Editing a nanobody against a bacterial 2'-5' RNA ligase family protein

Target sequence: MDQLSALACQSVMACTLPPHITLYSEPLDGAPDASQEQVIDRLQKLADCRQPVQLWPKAIEATRIYTQSLVLRFNTGARAELFPWFIQLRQRSASDCGYRLDPHLSLLYCQDTLERRQELAQRLPLPEGPLLFHRISAVTHPLTINGPADIAACFTIHTCSLS

Starting nanobody (VHH): QVQLQESGGGLVQAGGSLRLSCAASGRISDSFVMGWFRQAPGKEREFVATVDWDEGYTVYADFVKGRFTLSRDNAKNMVYLQMNSLKPEDTAVYYCGAVDFDDDDEDGTNELYWGQGTQVTVSS

Folding the sequences together gives this model.
């Protein structure tokens, strides 16, 4: 089942999914305002009153999950930063199988073993400063992402810049 | 089960100040985030300020511009919003909202709590 997700993105990149934090995700066929025009309008209204998202890195982790092969985690302040986005997105949702907010940024998608992922995680430096996310995007994607073909199925409906 | 109770609303002249309070009852975890939202007639509820319960990290809406200060008292399970330099545009019902990121409701989302709201009216 395809999903409609709102992402906070660091910058414009030439790739399908730039470095991002998922703010909310819901089934596409259950989304009350799923037409492209409605998605664009609501995303713009959400962005008009908001500053860039600022998050402070805490740790780099490796996991068995493909979309979190190597993932950056943030301090507890991340929840306070993201709550306004989460709540306004959730208020519009049908609320039948909603998203649980879990602040993380995927650094790399790979299909190596957990051991190899853990070795790489130990070598990567933790970013020292805050990360800033200047854009929000509405993206459709498969519910399950297990490889590059699923990444290629992602489609950005619209991106708004934050002041 | 968490319940939120707002107080401190009222009528004030432009340039004046009010202090809103939100009392949370029930068990509060380290993953708790509380904040203030407001809703003017005919408009959507909009974010004012939030704070995480663990480290006290605060976030303010852009329109606050240093006029409002959010604080908390963990011992009393209280969150306060000090509102200074009030403008007629600040007239709204102010709601205390909270989410516990460690608790889920039965539909798989984080547990969300709202107070009943307190009216703030700023006259010119």
């Amino acid at each position: 089942m395809d999903q409609l997700s709102a992402l906070a993105c660091q910058s414009v990149m030439a790739c399908t999914l730039p470095p991002h934090i998922t703010l909310y995700s819901e089934p596409l066929d259950g989304a009350p305002d799923a037409s492209q025009e409605q998605v664009i309008d609501r995303l713009q209204k959400l962005a008009d009153c908001r500053q860039p998202v600022q998050l402070w890195p805490k740790a780099i982790e490796a996991t068995r999950i493909y979309t979190q092969s190597l993932v950056l985690r943030f301090n507890t302040g991340a929840r306070a930063e993201l709550f306004p986005w989460f709540i306004q997105l959730r208020q519009r949702s049908a609320s039948d199988c909603g998203y649980r907010l879990d602040p993380h940024l995927s650094l790399l998608y790979c299909q190596d073993t957990l051991e190899r992922r853990q070795e790489l995680a130990q070598r990567l430096p933790l970013p020292e400063g805050p990360l800033l996310f200047h854009r929000i995007s509405a993206v459709t994607h498969p519910l399950t992402i297990n490889g590059p073909a699923d990444i290629a199925a992602c489609f950005t409906i619209h991106t708004c810049s934050l002041s | 089960q968490v319940q939120l109770q707002e107080s401190g609303g009222g009528l004030v002249q432009a340039g004046g100040s009010l202090r809103l309070s939100c009392a949370a009852s029930g068990r509060i975890s380290d993953s708790f985030v509380m904040g203030w939202f407001r809703q003017a007639p005919g408009k959507e509820r909009e974010f004012v300020a939030t704070v995480d319960w663990d480290e006290g990290y605060t976030v303010y809406a852009d329109f606050v511009k240093g006029r409002f200060t959010l604080s908390r008292d963990n011992a009393k399970n209280m969150v306060y919003l000090q509102m200074n330099s009030l403008k007629p545009e600040d007239t709204a019902v102010y709601y205390c909202g909270a989410v516990d990121f460690d608790d889920d409701d039965e539909d798989g989302t984080n547990e969300l709590y709202w107070g009943q709201g307190t009216q703030v009216t700023v006259s010119s």

The site centred on a helical stretch of the target, from T76 to R90, and on the loop carrying G98, R100 and L101. In the starting complex, the binder's CDR2 lay over target T76, G77, A80 and E81. Its framework residues F37, F47 and W114 covered a nonpolar patch formed by target F83, P84 and I87, while CDR3 ran from that patch to the loop. Residues are numbered sequentially along each chain, not by an antibody scheme. All structures and outcomes here are computed predictions, and none was measured in an experiment.

Trial 1. The edits D52L and V59P were both in CDR2. Binder D52 had donated no bulk to the nonpolar patch but hydrogen-bonded to target T76, and binder V59 had rested against target A80 and E81. Predicted affinity was lower, so the starting design remained the current lead. L52 still touched T76 but could not hydrogen-bond to it, and binder D54 lost its contact there. P59 kept the valine's neighbours. The missing polar contact was a plausible cause, though proline could also have strained the backbone.

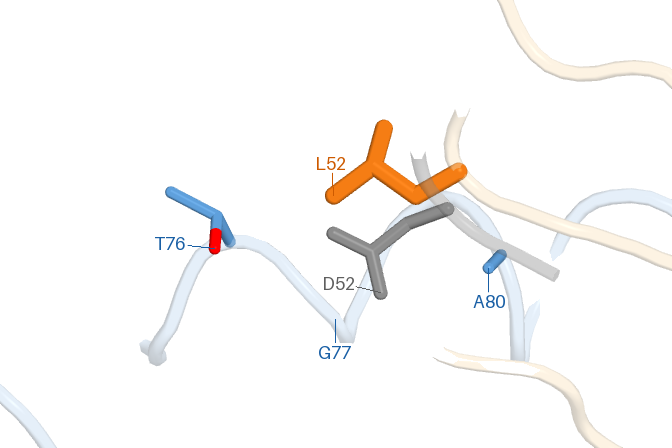
D52L beside target T76, G77 and A80, with the old side chain gray, the new one orange and target residues blue. Each close-up shows one of several predicted models, with close polar atoms joined by dashes; only those that persist from model to model count as bonds in the text.

Trial 2. Y57H in CDR2 was paired with T109P in CDR3. Binder Y57 had lain against target G77 and E81, hydrogen-bonding to the latter, while binder T109 had touched target G98 and hydrogen-bonded to target R90. The modelled interaction got stronger, and both edits entered the current lead. H57 preserved the tyrosine's contacts and added target W56. P109 stayed against G98 without the bond to R90. Binder D54 gained a hydrogen bond to target T76, as did the backbone of binder G108 to target R100. The smaller polar ring may have fitted better, or proline may have steadied CDR3; the pairing left this open.

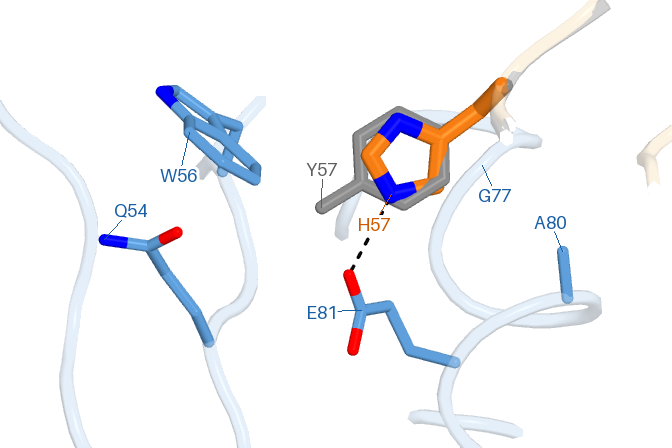
Y57H with target Q54, W56, G77, A80 and E81.

Trial 3. D105S replaced a CDR3 aspartate whose backbone had hydrogen-bonded to target R100. Predicted affinity was essentially unchanged, and the edit was not kept. S105 made the same bond. Because the contact used the main chain, the side-chain charge probably mattered little.

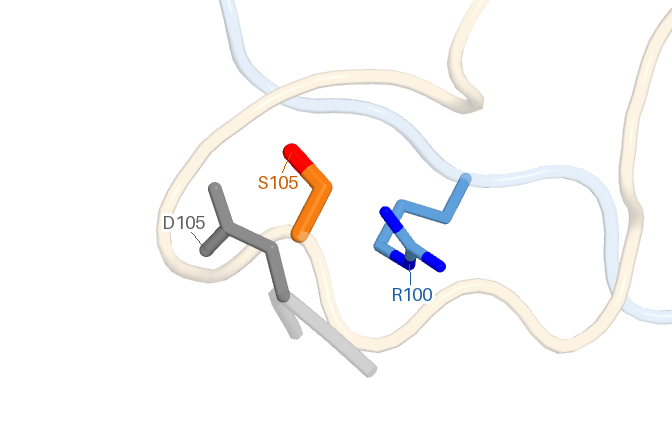
D105S next to target R100.

Trial 4. A98S added a hydroxyl at the base of CDR3, where the alanine had only grazed target F83. By the model, binding was about as likely as before, and the current lead stood. S98 was just as marginal to the interface, apparently offering the target nothing new.

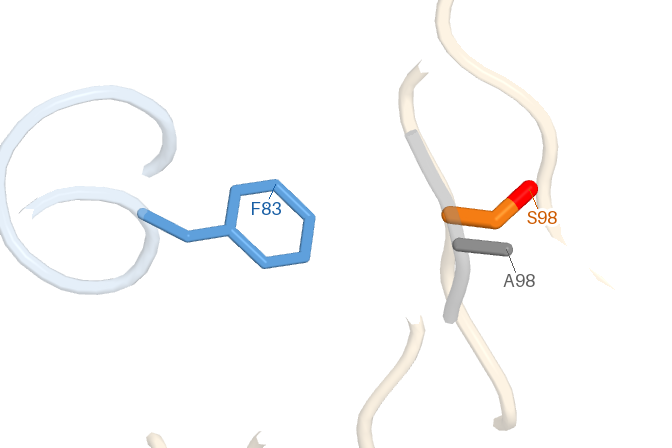
A98S near target F83.

Trial 5. H57L and V99E changed CDR2 and CDR3 together. Binder H57 had contacted target W56, G77 and E81, with a hydrogen bond to E81, and binder V99 had sat against target F83. The pair was predicted to impair binding severely and was dropped. L57 retained only G77, and binder D52 lost its hold on target T76. E99 reached target F86 as well as F83, but this placed a carboxylate against aromatic rings. Either burying that charge or removing the histidine's polar ring could have been costly.

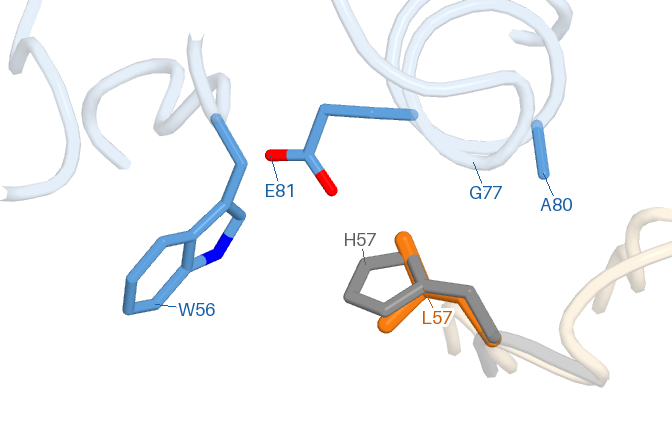
H57L with target W56, G77, A80 and E81.

Trial 6. S31W in CDR1 and E55F in CDR2 introduced aromatic side chains. Binder S31 had scarcely reached target R79, whereas binder E55 had hydrogen-bonded to target T76 and the backbone of G77. The modelled interaction got weaker, and neither edit was retained. W31 lay against R79, but F55 only skimmed target N75 and T76, and binder D52 and D54 lost packing contacts nearby. The likely reading was that this end of the helix suited hydrogen-bonding groups better than a phenyl ring, although a cost from the tryptophan could not be excluded.

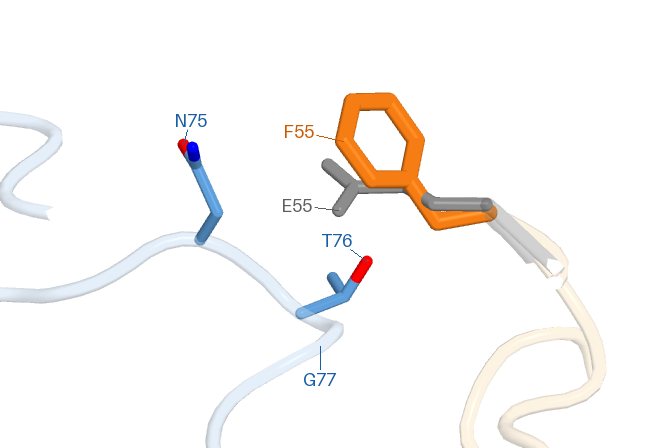
E55F beside target N75, T76 and G77.

Trial 7. D52G was combined with L112F in CDR3. In the current lead, binder D52 had hydrogen-bonded to target T76, touched G77 and formed a salt bridge with R79. Binder L112 had leaned on target I87 and R90. The design was less likely to bind, by the model, and was set aside. F112 added target F86, but G52 made only a faint contact with target A80, and binder D54 came away from T76. As in trial 1, removing the acid at 52 accompanied a loss, which suggested that it helped organize CDR2. The phenylalanine's own effect was unresolved.

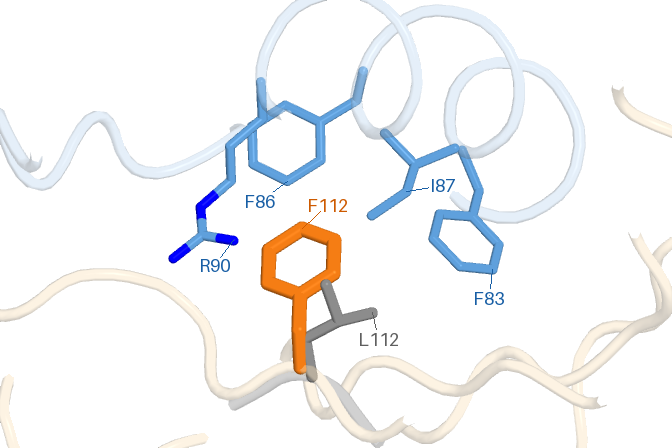
L112F among target F83, F86, I87 and R90.

Trial 8. D30A in CDR1 and D103G in CDR3 each removed an acid. The backbone of binder D30 had hydrogen-bonded to target R79, and binder D103 had formed a salt bridge with target R100. Predicted affinity hardly moved, so the current lead was unchanged. A30 and G103 were left at the fringes of those arginines. The lost contacts did not explain this tolerance; perhaps they were exposed enough for water to replace them cheaply.

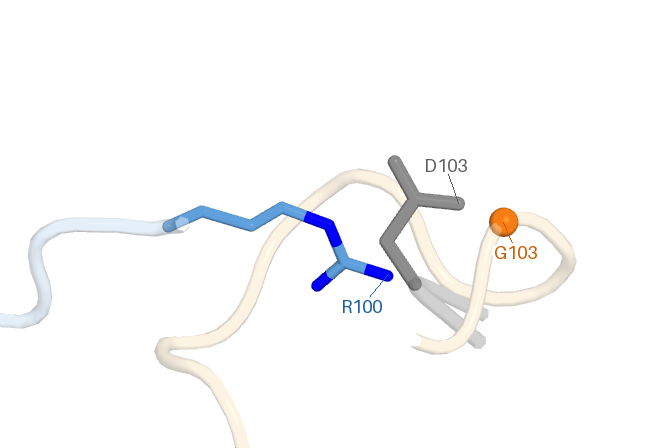
D103G near target R100, with the old binder laid onto the new pose.

Trial 9. S29T in CDR1 came with L112E in CDR3. Binder S29 had made no consistent contact with the target, and binder L112 had rested on target I87 and R90. Together they were predicted to improve binding, and both were carried forward. T29 remained out of steady contact, while E112 formed a salt bridge with R90. In the framework, binder E44 met target R92 and the backbone of binder R45 hydrogen-bonded to target Q91, though binder N110 lost its backbone bond to R90. Charge pairing at the edge of the nonpolar patch was the most evident explanation, but it was never separated from S29T.

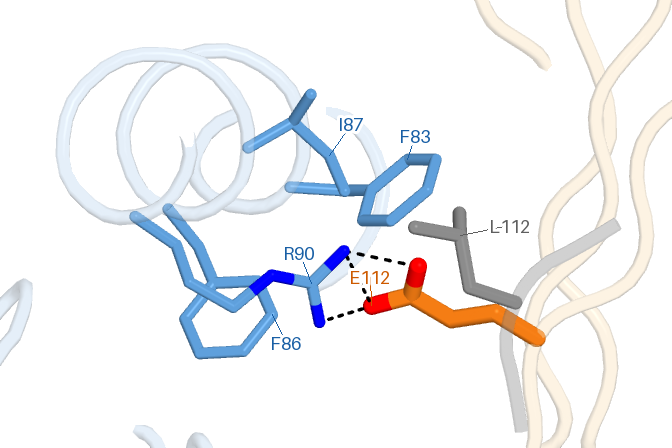
L112E with target F83, F86, I87 and R90.

Trial 10. T50Y enlarged a CDR2 residue and F101L shrank one in CDR3. Binder T50 had hydrogen-bonded to the backbone of target A80 and fitted against A80 and P84. Binder F101 had contacted target R79 and L101. Predicted affinity fell sharply, and the edits were discarded. The model could not place this binder reliably, so no new contacts could be read. Tyrosine may have been too large for the threonine's space against the helix, and leucine may have covered less of the surface the phenylalanine had occupied.

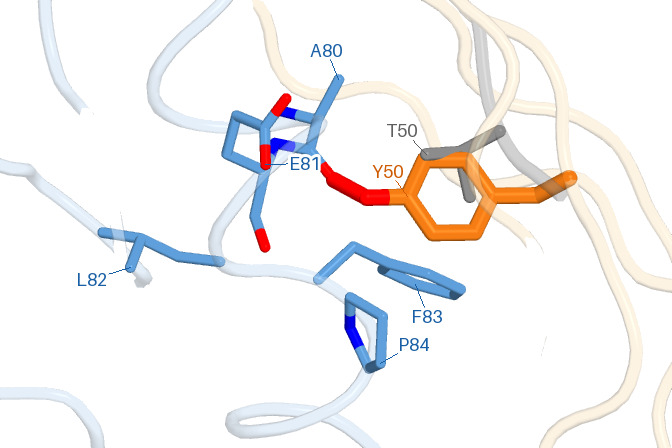
T50Y beside target A80, E81, L82, F83 and P84.

Trial 11. E106D shortened a CDR3 acid that had only brushed target R100. The modelled interaction was neither stronger nor weaker to any clear degree, and E106 stayed. D106 was equally peripheral and carried the same charge, which probably accounted for the indifference.

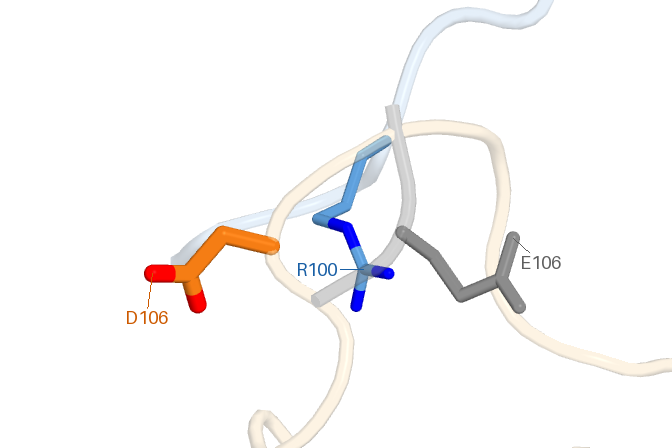
E106D near target R100.

Trial 12. G108R added a long basic side chain in CDR3, where the glycine's backbone had hydrogen-bonded to target R100. The edit had no clear effect on predicted binding and was not adopted. R108 preserved the backbone bond, although binder D30 and D52 lost their polar links to target R79. As at binder position 105, the target loop seemed to depend more on the main chain than on the side chain.

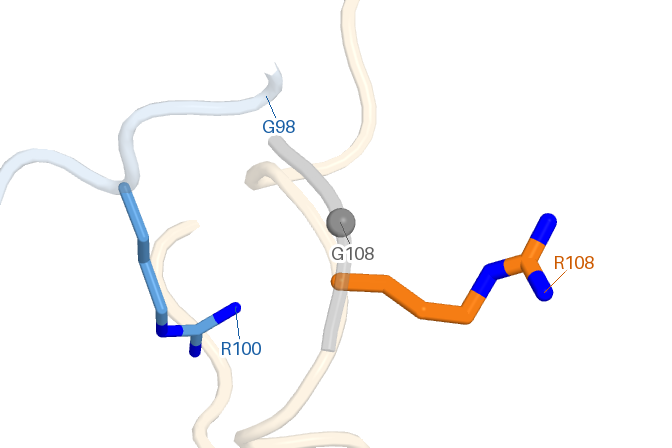
G108R with target G98 and R100.

Trial 13. V99L lengthened the CDR3 residue that had sat against target F83. Predicted affinity was higher, and this became the current lead. L99 reached both F83 and F86. Binder F101 gained target P103, binder N110 settled against target L101, and the backbone of binder D102 hydrogen-bonded to target R100. These gains came despite the loss of binder D52's salt bridge to target R79 and binder D54's hydrogen bond to target T76. Leucine probably filled the aromatic patch more completely than valine. E99 had reached the same rings in trial 5, which suggested that the extra length needed to be nonpolar.

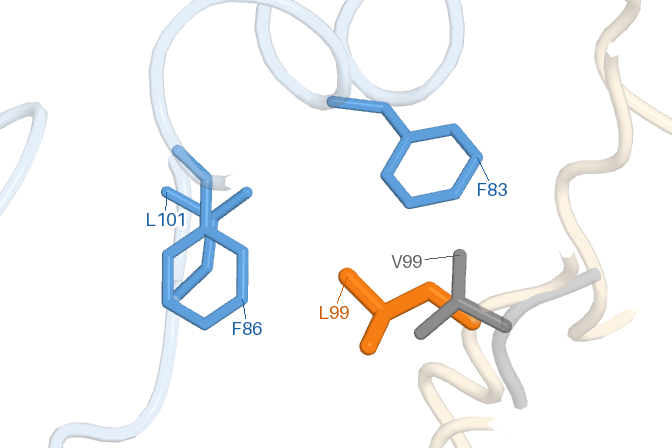
V99L with target F83, F86 and L101.

Trial 14. S31N in CDR1 accompanied D52E in CDR2. Binder S31 had been at the margin of target R79, and binder D52 had touched target T76 and G77, hydrogen-bonding to T76. By the model, the design was about as likely to bind as the current lead, which was retained. N31 stayed marginal, while E52 kept the aspartate's contacts and added target A80. Unlike leucine or glycine, glutamate preserved the bond to T76, consistent with a preference for an acid of either length.

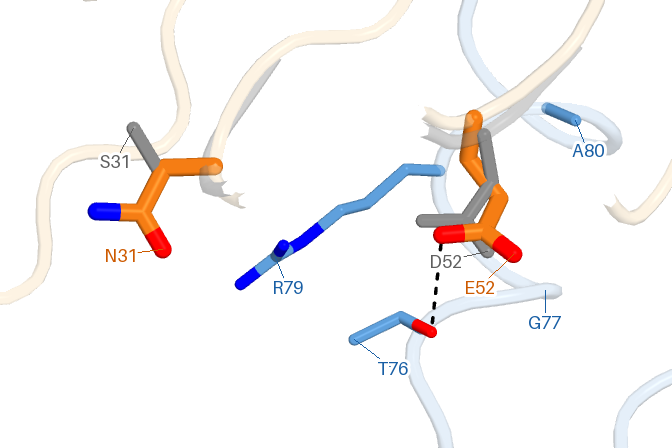
D52E and S31N with target T76, G77, R79 and A80.

Trial 15. L99V restored the earlier valine, and N110E changed an amide to an acid in CDR3. Binder L99 had contacted target F83 and F86. Binder N110 had lain against target R100 and L101 and hydrogen-bonded to the L101 backbone. The modelled interaction got much weaker, and the pair was rejected. V99 no longer reached F86. E110 kept a bond to the L101 backbone and made one through its own backbone to target R90, but no longer packed against L101. Binder E44 and R45 lost target Q91. The reversion undid the gain of trial 13, and the size of the drop suggested that glutamate also fitted poorly against the loop.

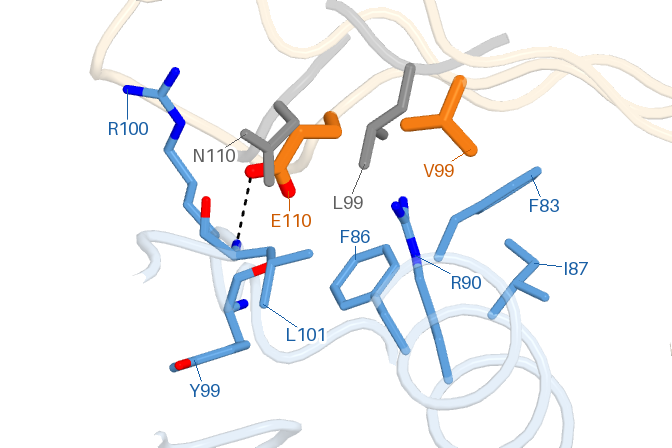
N110E and L99V with target F83, F86, I87, R90, Y99, R100 and L101.

The best design overall came from trial 13 and carried S29T, Y57H, V99L, T109P and L112E. Its predicted affinity was far higher than that of the start, and its interface was modelled with confidence.

Final nanobody: QVQLQESGGGLVQAGGSLRLSCAASGRITDSFVMGWFRQAPGKEREFVATVDWDEGHTVYADFVKGRFTLSRDNAKNMVYLQMNSLKPEDTAVYYCGALDFDDDDEDGPNEEYWGQGTQVTVSS

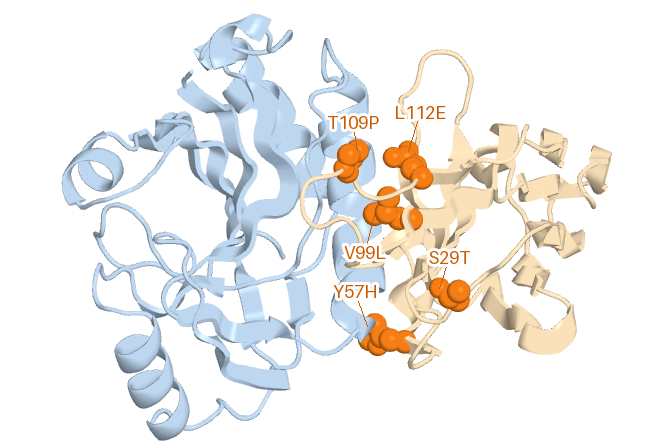
The whole final complex, with the target pale blue, the binder pale orange and side chains that differ from the start as orange spheres.

Against this target, the predictions favored a nonpolar centre with polar edges. Binder V33, F37, F47, L99 and W114 covered the patch at target F83, P84, F86 and I87, and leucine over valine at 99 was the only gain traced to a single edit. The remaining preferences were inferred from paired edits: in the binder, an acid at 112 facing target R90, an acid at 52 for target T76, a polar ring at 57 beside target W56 and E81, and a small hydroxyl-bearing residue at 50 against target A80. Binder F101, P109 and N110 met the target loop, where R100 was held largely by backbone bonds and edits at binder positions 103, 105, 106 and 108 made little predicted difference. The modelled losses argued for avoiding charge at binder positions 99 and 110, bulk at 50, a smaller side chain at 101, and the removal of hydrogen-bonding groups at 52, 55 and 57.